Scientist: The target is a bacterial haloacid dehalogenase: MDLAAIAFDVNGTLIEIRTDDHSQDAFRAVGHYLTYQGIDLRRHHLSELYFDRLKAQQRNSPEAHPEFDGPGIWRSIVEDFASDYTRRLPPQRLAELPLTLAEIYRGVSRRKLKLYPHVRSTLRVLREHFPLAVVSDGQSSYARGELHKVGLTEFFHPIVVSGDHGFRKPDRRLFQFALDGMGVPADKTLYVGNDMHRDIFGAQEAGLRTVMYDSDQGTKEHHGCRPDHRITDFRDLLGLVGL

The starting minibinder is: MTISDRIKAHFGLTDEELFAFQYGGDPDSVEPRARKALRKALDEDDDDGSTPEERRRIGEIVALVAPLLRAAYRR

Modelled complex:
């Protein structure tokens, strides 16, 4: 097979990630931090605001596959509940507050962040032969930072994150951003992901060749959809691409 | 008394430990300590009985600890 590039999903493919989105500790930490900024919101009320606004963003989106804006939710909460003390914070601190809240929420709610076996060693070999990209459903508040934490950031150009665009996989445009960033045609690009709908169906609709990494996560079936290849050991990518 | 002095006293840290806690050394050694520090701070607060001032003090600790829980260290 004449291959020019490889693009990867992150969560469930490169990184075993586990979060508790309803974490009481996360909403308590955010609530205490907000009190420090002059906003008195306790964990139950804060949780209701967060999820109601998340759902409202998705309902109001014109996209077929909407992606919410986490920092935007926190911005709206700060704006609605700001006190006089909040409004007198240094302008840069006030401007950064929504992102800081998103980072606290993610950092406390995250339970596990670990590479799948052999991911780093396999990527070291692949990067000597192919440009590598990422197409991730995630938020700008954590996507690049979590790749940095596990030592993978330098492998990838571009890193496409759905939260930067307002829509998520299987929207073809996300895959096209990666192709454009690498300067390669879709039919010479291999996409590696763990979800039959978001990754395999999405990449095939964008004209990429597909590998399903059969990890512990992701939707395993999507009507009529089959990957071009399946692997359970990340090292098997080397054989697939002729290495 | 500086914010740093209060954090050191609250967690029983040396200057070297505070630096590692706030600004990172090995991320793997810092994250478990940051989670433990956050848990201790949250456990010291009475959700129903806490005054705004007590909550604000815990918020200062969260402001120092929460960045250590983010995925991105700049190093």

Colleague: Every complex of target and binder here is a model, so the structures and binding outcomes are predictions, not measurements.

Scientist: What does p.Arg55Pro do in the binder's fourth helix?

Colleague: It is predicted to weaken binding. Arg55 forms a salt bridge with target Asp40, hydrogen-bonds to Thr35 and the Gly31 backbone, and lies against His32. With proline, the binder has no reliable placement. Proline cannot supply those polar bonds and may also distort the helix.

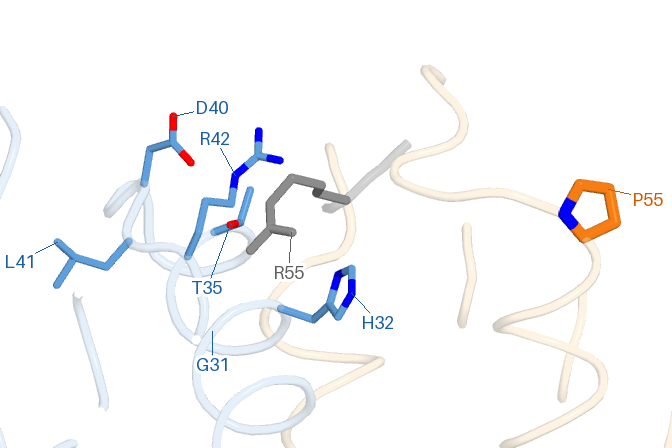
The p.Arg55Pro variant is laid onto the earlier pose, with the old side chain gray, the new one orange, and target residues including His32, Thr35 and Asp40 blue. Each close-up shows one of several predicted models, with close polar atoms joined by dashes; the text follows the consensus of the predictions, so the two can differ.

Scientist: What about p.Glu31Lys/p.Arg70Asn/p.Ala72Leu, spanning the third and fourth helices?

Colleague: The modelled interface deteriorates, and the binder's position becomes uncertain. Glu31 pairs with target Arg110 and Lys149, which lysine would probably repel. Asparagine cannot replace Arg70's salt bridge to target Glu103, and leucine adds bulk where Ala72 grazes target Gly145 and His148. Any of these could contribute.

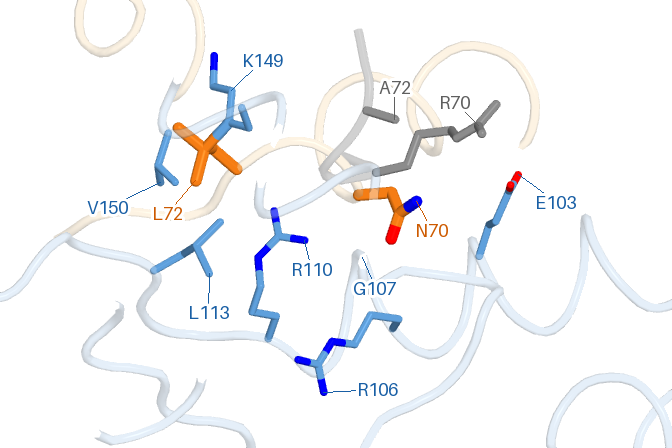
Mutations p.Arg70Asn/p.Ala72Leu appear with target Glu103, Arg110 and Lys149.

Scientist: And p.Glu60Ile/p.Ala66Val/p.Leu69Phe, all in the fourth helix?

Colleague: This candidate is predicted to weaken binding. In the starting design, Glu60 rests on target Tyr36, Ala66 on Ile104, and Leu69 on Gly107. Larger side chains at 66 and 69 may crowd the surface, but no dependable complex emerges to show that.

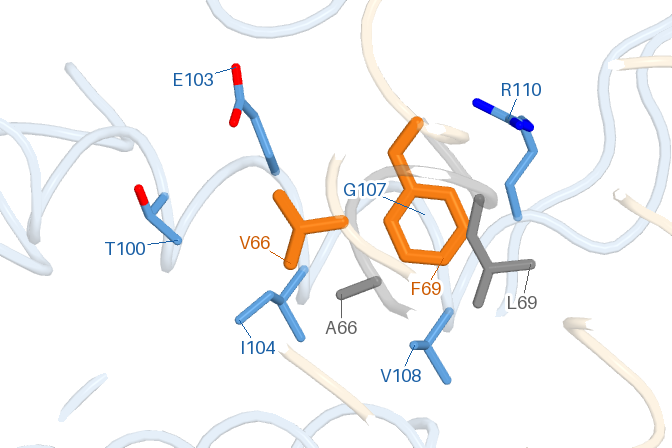
Target Ile104, Gly107 and Arg110 are drawn around p.Ala66Val/p.Leu69Phe.

Scientist: How does p.Ile58Thr/p.Ala63Glu/p.Pro67Leu fare in that same helix?

Colleague: The modelled interface improves, making this the best design so far. Thr58 touches target His32 more lightly than isoleucine does, Glu63 keeps alanine's packing against target Tyr33 and Tyr36, and Leu67 brushes target Tyr33 and Thr100. Binder Asp48 gains a salt bridge to target Arg43, while those to target Lys149 and Asp40 disappear. Removing proline may steady the helix, though no mutation is isolated here.

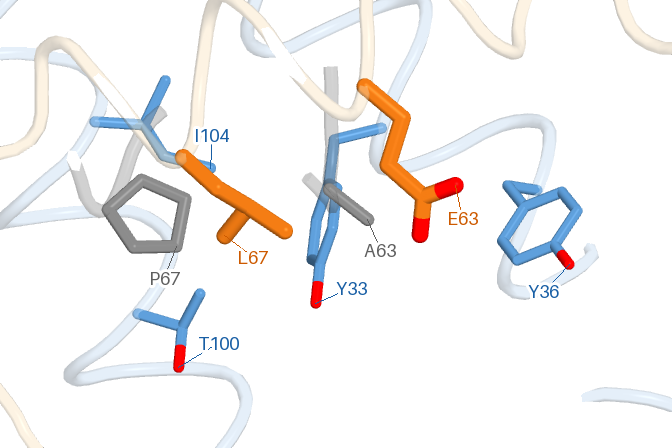
Mutations p.Ala63Glu/p.Pro67Leu are shown with target Tyr33, Tyr36, Thr100 and Ile104.

Scientist: From that design, what follows from the loop mutations p.Asp47Met/p.Arg74Lys?

Colleague: Binding is predicted to weaken, with no clear docking arrangement. Methionine lacks the charge that pairs Asp47 with target Arg43. Lysine keeps Arg74's charge but may meet target Glu103 less well. Losing the acid looks more disruptive, although the effects cannot be separated.

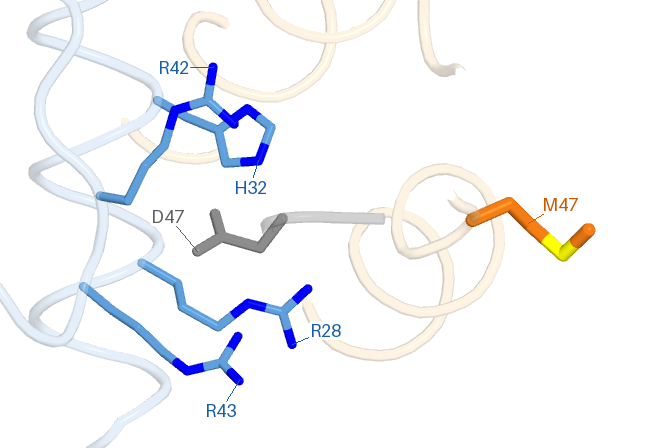
The p.Asp47Met variant is overlaid on the earlier pose beside target Arg28, Arg42 and Arg43.

Scientist: What happens with p.Val30Ala/p.Pro52Leu, in the third and fourth helices?

Colleague: The pair is predicted to strengthen binding and is carried forward. Binder position 30 has no persistent target contact either way, and Leu52, like proline, only skims target Thr35. The gains lie elsewhere: binder Asp28 pairs with target Lys149, and binder Tyr73 packs against and hydrogen-bonds to target Arg110. Some contact with target His32 and Glu103 is lost. The helices may be seated a little differently.

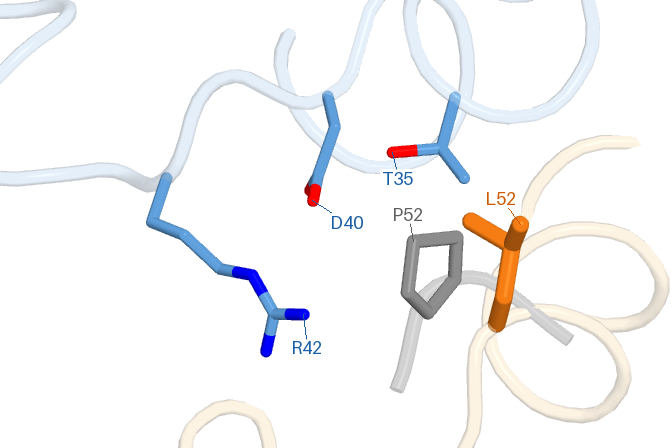
Mutation p.Pro52Leu is drawn with target Thr35, Asp40 and Arg42.

Scientist: And p.Leu52Arg/p.Tyr73His, at opposite ends of the fourth helix?

Colleague: The modelled interface deteriorates sharply. Tyr73 nestles among target Arg110, Leu113, Gly145, Glu146 and Lys149, whereas histidine retains only Gly145 and loses the hydrogen bond to Arg110. Arg52 still just brushes target Thr35, so losing tyrosine's longer ring and hydroxyl is the likelier cause.

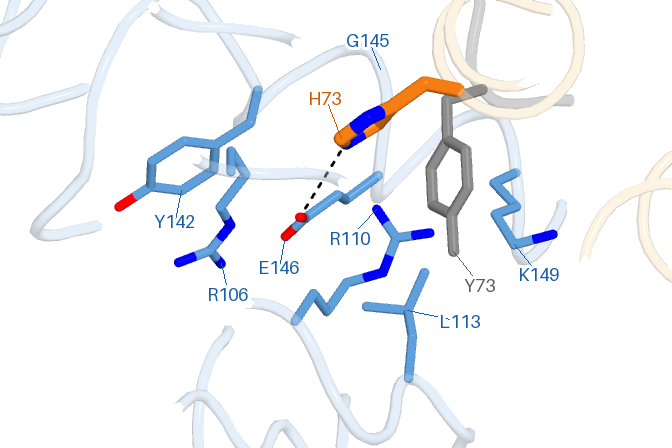
Target Arg110, Leu113, Gly145, Glu146 and Lys149 are shown around p.Tyr73His.

Scientist: What does p.Leu42Tyr/p.Leu52Thr/p.Arg55Trp do?

Colleague: It is predicted to weaken binding greatly, leaving no trustworthy pose. Leu42, in the third helix, fits against target Asp25 and Arg28, where tyrosine may be too large. Tryptophan replaces the flexible arginine that hydrogen-bonds to target Gly31 and Thr35. Threonine at 52 has little contact to lose, but generally suits helices less well than leucine.

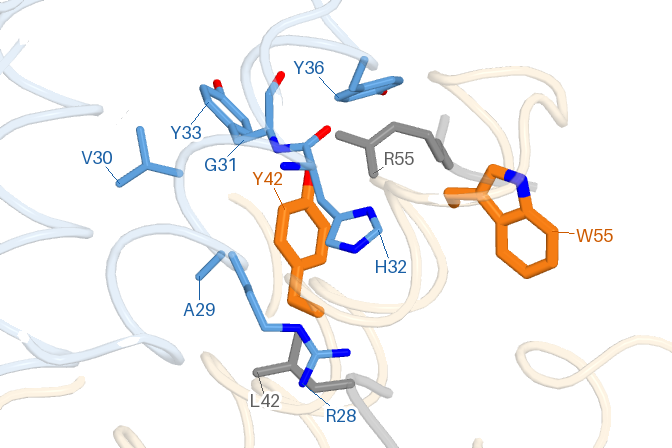
Mutations p.Leu42Tyr/p.Arg55Trp are superimposed on the earlier pose with target Arg28, Gly31 and His32.

Scientist: How about p.Arg39Ile/p.Arg56Thr?

Colleague: Predicted binding is much weaker. Arg39, in the third helix, forms a salt bridge with target Asp25, while Arg56, in the fourth, lies along target Thr35 and Tyr36. The candidate cannot be placed reliably. Shorter, uncharged side chains probably sacrifice these contacts, outweighing any relief from removing a positive charge near target Arg28.

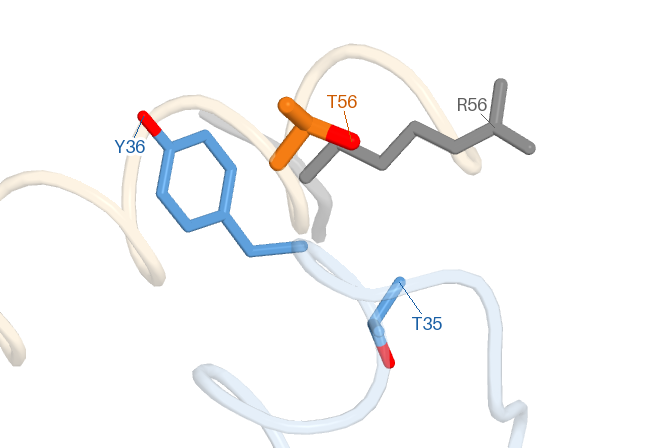
Mutation p.Arg56Thr appears beside target Thr35 and Tyr36.

Scientist: What comes of p.Leu42Val/p.Glu60Asp/p.Arg75His?

Colleague: The modelled interface deteriorates badly, and its geometry is uncertain. Valine may fall short of leucine's packing on target Asp25 and Arg28, and aspartate may likewise fall short of target Tyr36 despite keeping the charge. Arg75, at the binder's tail, has no stable contact in the best design so far.

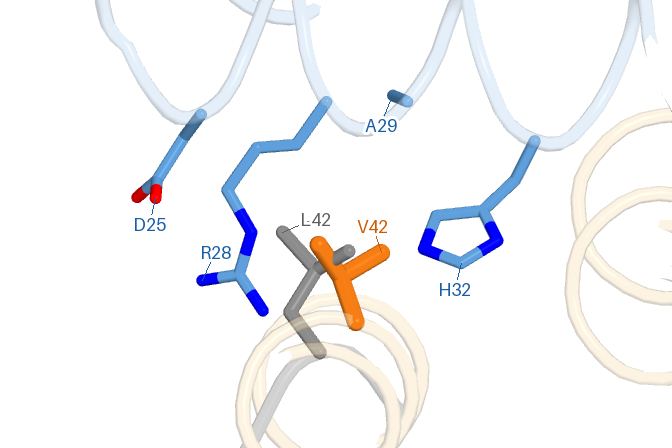
The p.Leu42Val variant is laid over the earlier pose near target Asp25 and Arg28.

Scientist: And p.Asp45Val alone, in the loop between the third and fourth helices?

Colleague: On this design, it is predicted to weaken binding substantially. Both residues pack against target His32 and hydrogen-bond to target Arg28 through their backbone. Binder Arg56 loses its packing on target Thr35, but binder Asp47 gains a salt bridge to Arg28. The contacts do not explain so large a drop.

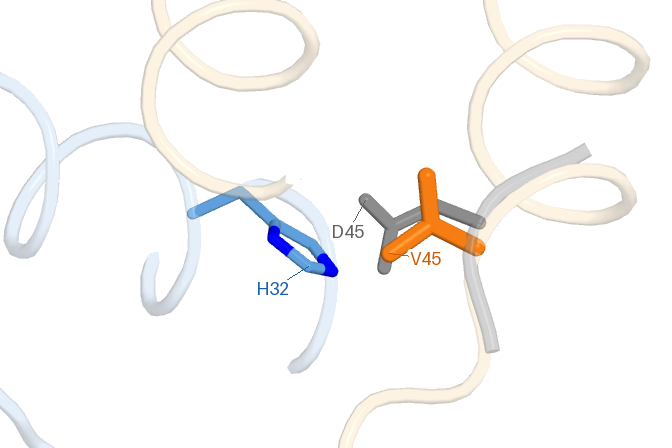
Mutation p.Asp45Val is shown with target His32.

Scientist: What about p.Thr58Phe/p.Glu60Leu in the fourth helix?

Colleague: The modelled interface deteriorates severely, with no convincing arrangement of the partners. Thr58 sits against target His32, where a phenyl ring may not fit. Leucine replaces the glutamate lying on target Tyr36. Every replacement of Glu60 so far accompanies a loss, but always alongside other mutations.

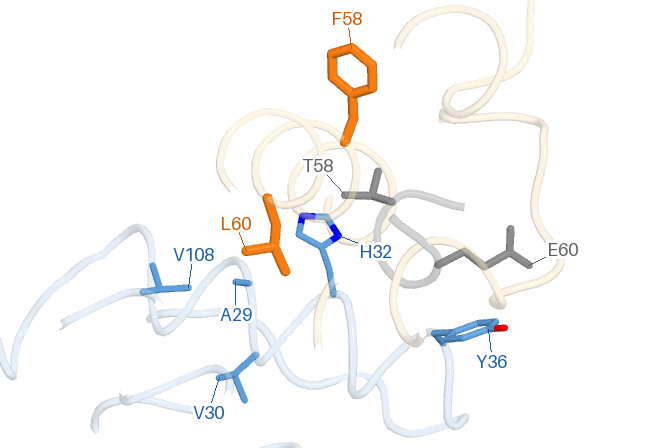
Mutations p.Thr58Phe/p.Glu60Leu are overlaid on the earlier pose with target His32 and Tyr36.

Scientist: How does p.Thr58Leu/p.Val62Leu compare?

Colleague: Against the best design so far, it is predicted to weaken binding markedly. Val62 fits among target Ala29, Tyr33 and Ile104, a helical turn from Thr58's contact with target His32. Both mutations add volume and could push the surfaces apart, though the resulting pose is too uncertain to confirm it.

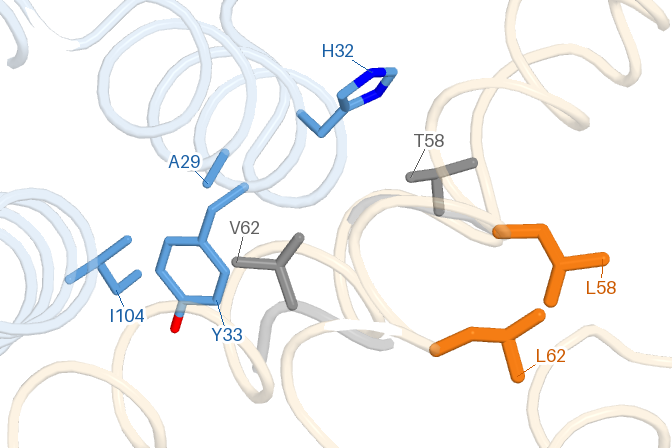
Target Ala29, His32, Tyr33 and Ile104 are drawn with p.Thr58Leu/p.Val62Leu placed on the earlier pose.

Scientist: What does p.Ile3Asp/p.Phe21Ile do in the first and second helices?

Colleague: The modelled interface improves, and both mutations are kept. Neither position holds a steady contact with the target before or after, so contacts offer no explanation. An effect on the binder's own fold is possible.

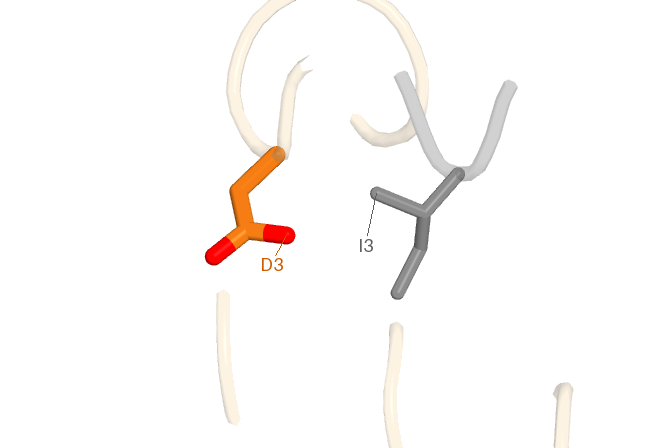
Mutation p.Ile3Asp is shown with the old binder laid onto the new pose and no target residue close enough to draw.

Scientist: And p.Leu42Tyr/p.Val62Leu on that background?

Colleague: Binding is predicted to weaken greatly, and the binder finds no well-defined position. Both mutations enlarge residues that already pack, Leu42 against target Asp25 and Arg28, and Val62 against target Ala29, Tyr33 and Ile104. Crowding would fit the earlier candidates carrying these mutations, although neither appears alone.

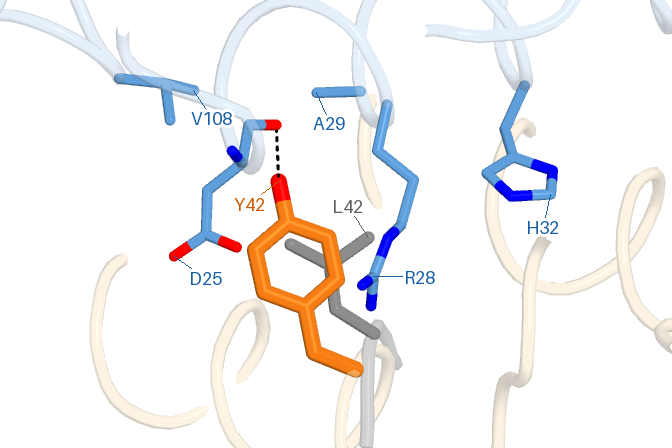
Mutation p.Leu42Tyr appears with target Asp25, Arg28, Ala29 and His32.

Scientist: What does p.Asp45Val do now, with Asp3 and Ile21 in the binder?

Colleague: Here it is predicted to strengthen binding, and it is retained. Val45 preserves the packing on target His32 and the backbone hydrogen bond to target Arg28. Binder Asp48 loses its salt bridge to target Arg43, and binder Arg55 its hydrogen bonds to target Gly31 and Thr35. None of that explains the gain. The same mutation has opposite outcomes in closely related designs, so it shows no general preference for valine.

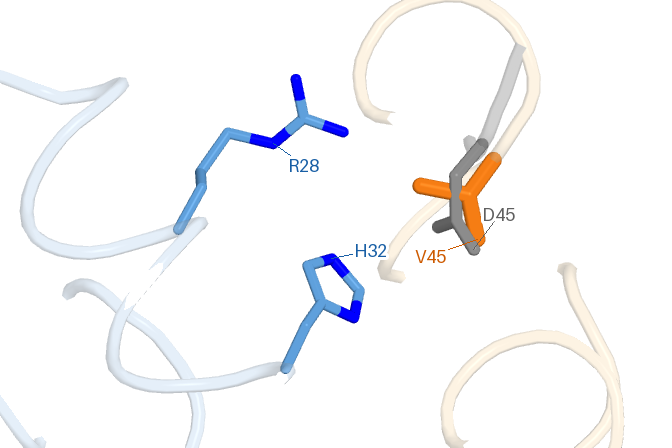
Target Arg28 and His32 are drawn beside p.Asp45Val.

Scientist: Which design is best overall?

Colleague: That one, carrying p.Ile3Asp/p.Phe21Ile/p.Val30Ala/p.Asp45Val/p.Pro52Leu/p.Ile58Thr/p.Ala63Glu/p.Pro67Leu. Its interface is modelled with confidence, and its predicted binding is far stronger than the starting design's.

Its sequence is: MTDSDRIKAHFGLTDEELFAIQYGGDPDSAEPRARKALRKALDEVDDDGSTLEERRRTGEIVELVALLLRAAYRR

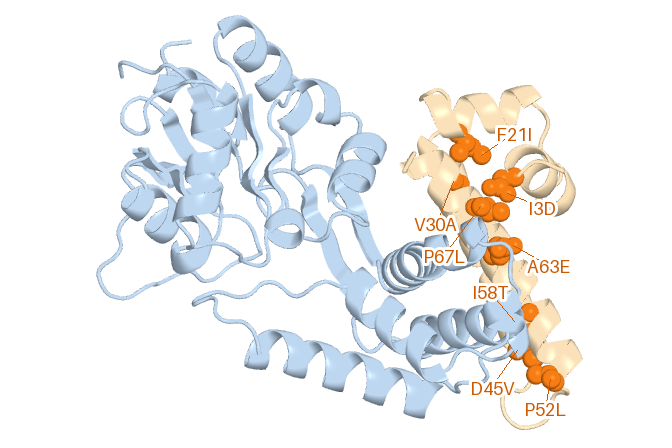
The whole final complex shows the target in pale blue, the binder in pale orange, and side chains differing from the start as orange spheres.

Scientist: So what does this target want from a binder?

Colleague: The predictions favor modest side chains in the middle of the interface, supplied by the third and fourth helices: Leu38 on target Val108, Leu42 on Asp25 and Arg28, Thr58 on His32, Val62 among Ala29, Tyr33 and Ile104, and Ala66 on Ile104. A large aromatic that can hydrogen-bond suits binder position 73, beside target Arg110.

Around that center, they favor complementary charges. Binder Asp28 and Glu31 meet target Lys149 and Arg110, while the loop's Asp47 and Asp48 face target Arg28, Arg42 and Arg43. Binder Arg39, Arg55 and Arg70 reach target Asp25, Asp40 and Glu103, respectively, and long side chains at 56, 60 and 63 lie against target Tyr36.

They argue against proline in the fourth helix, extra bulk at 58 and 62, resizing Leu42, shrinking Tyr73, and removing paired charges. Most of those lessons are inferred from combined mutations, and a result on one background may not carry over to another.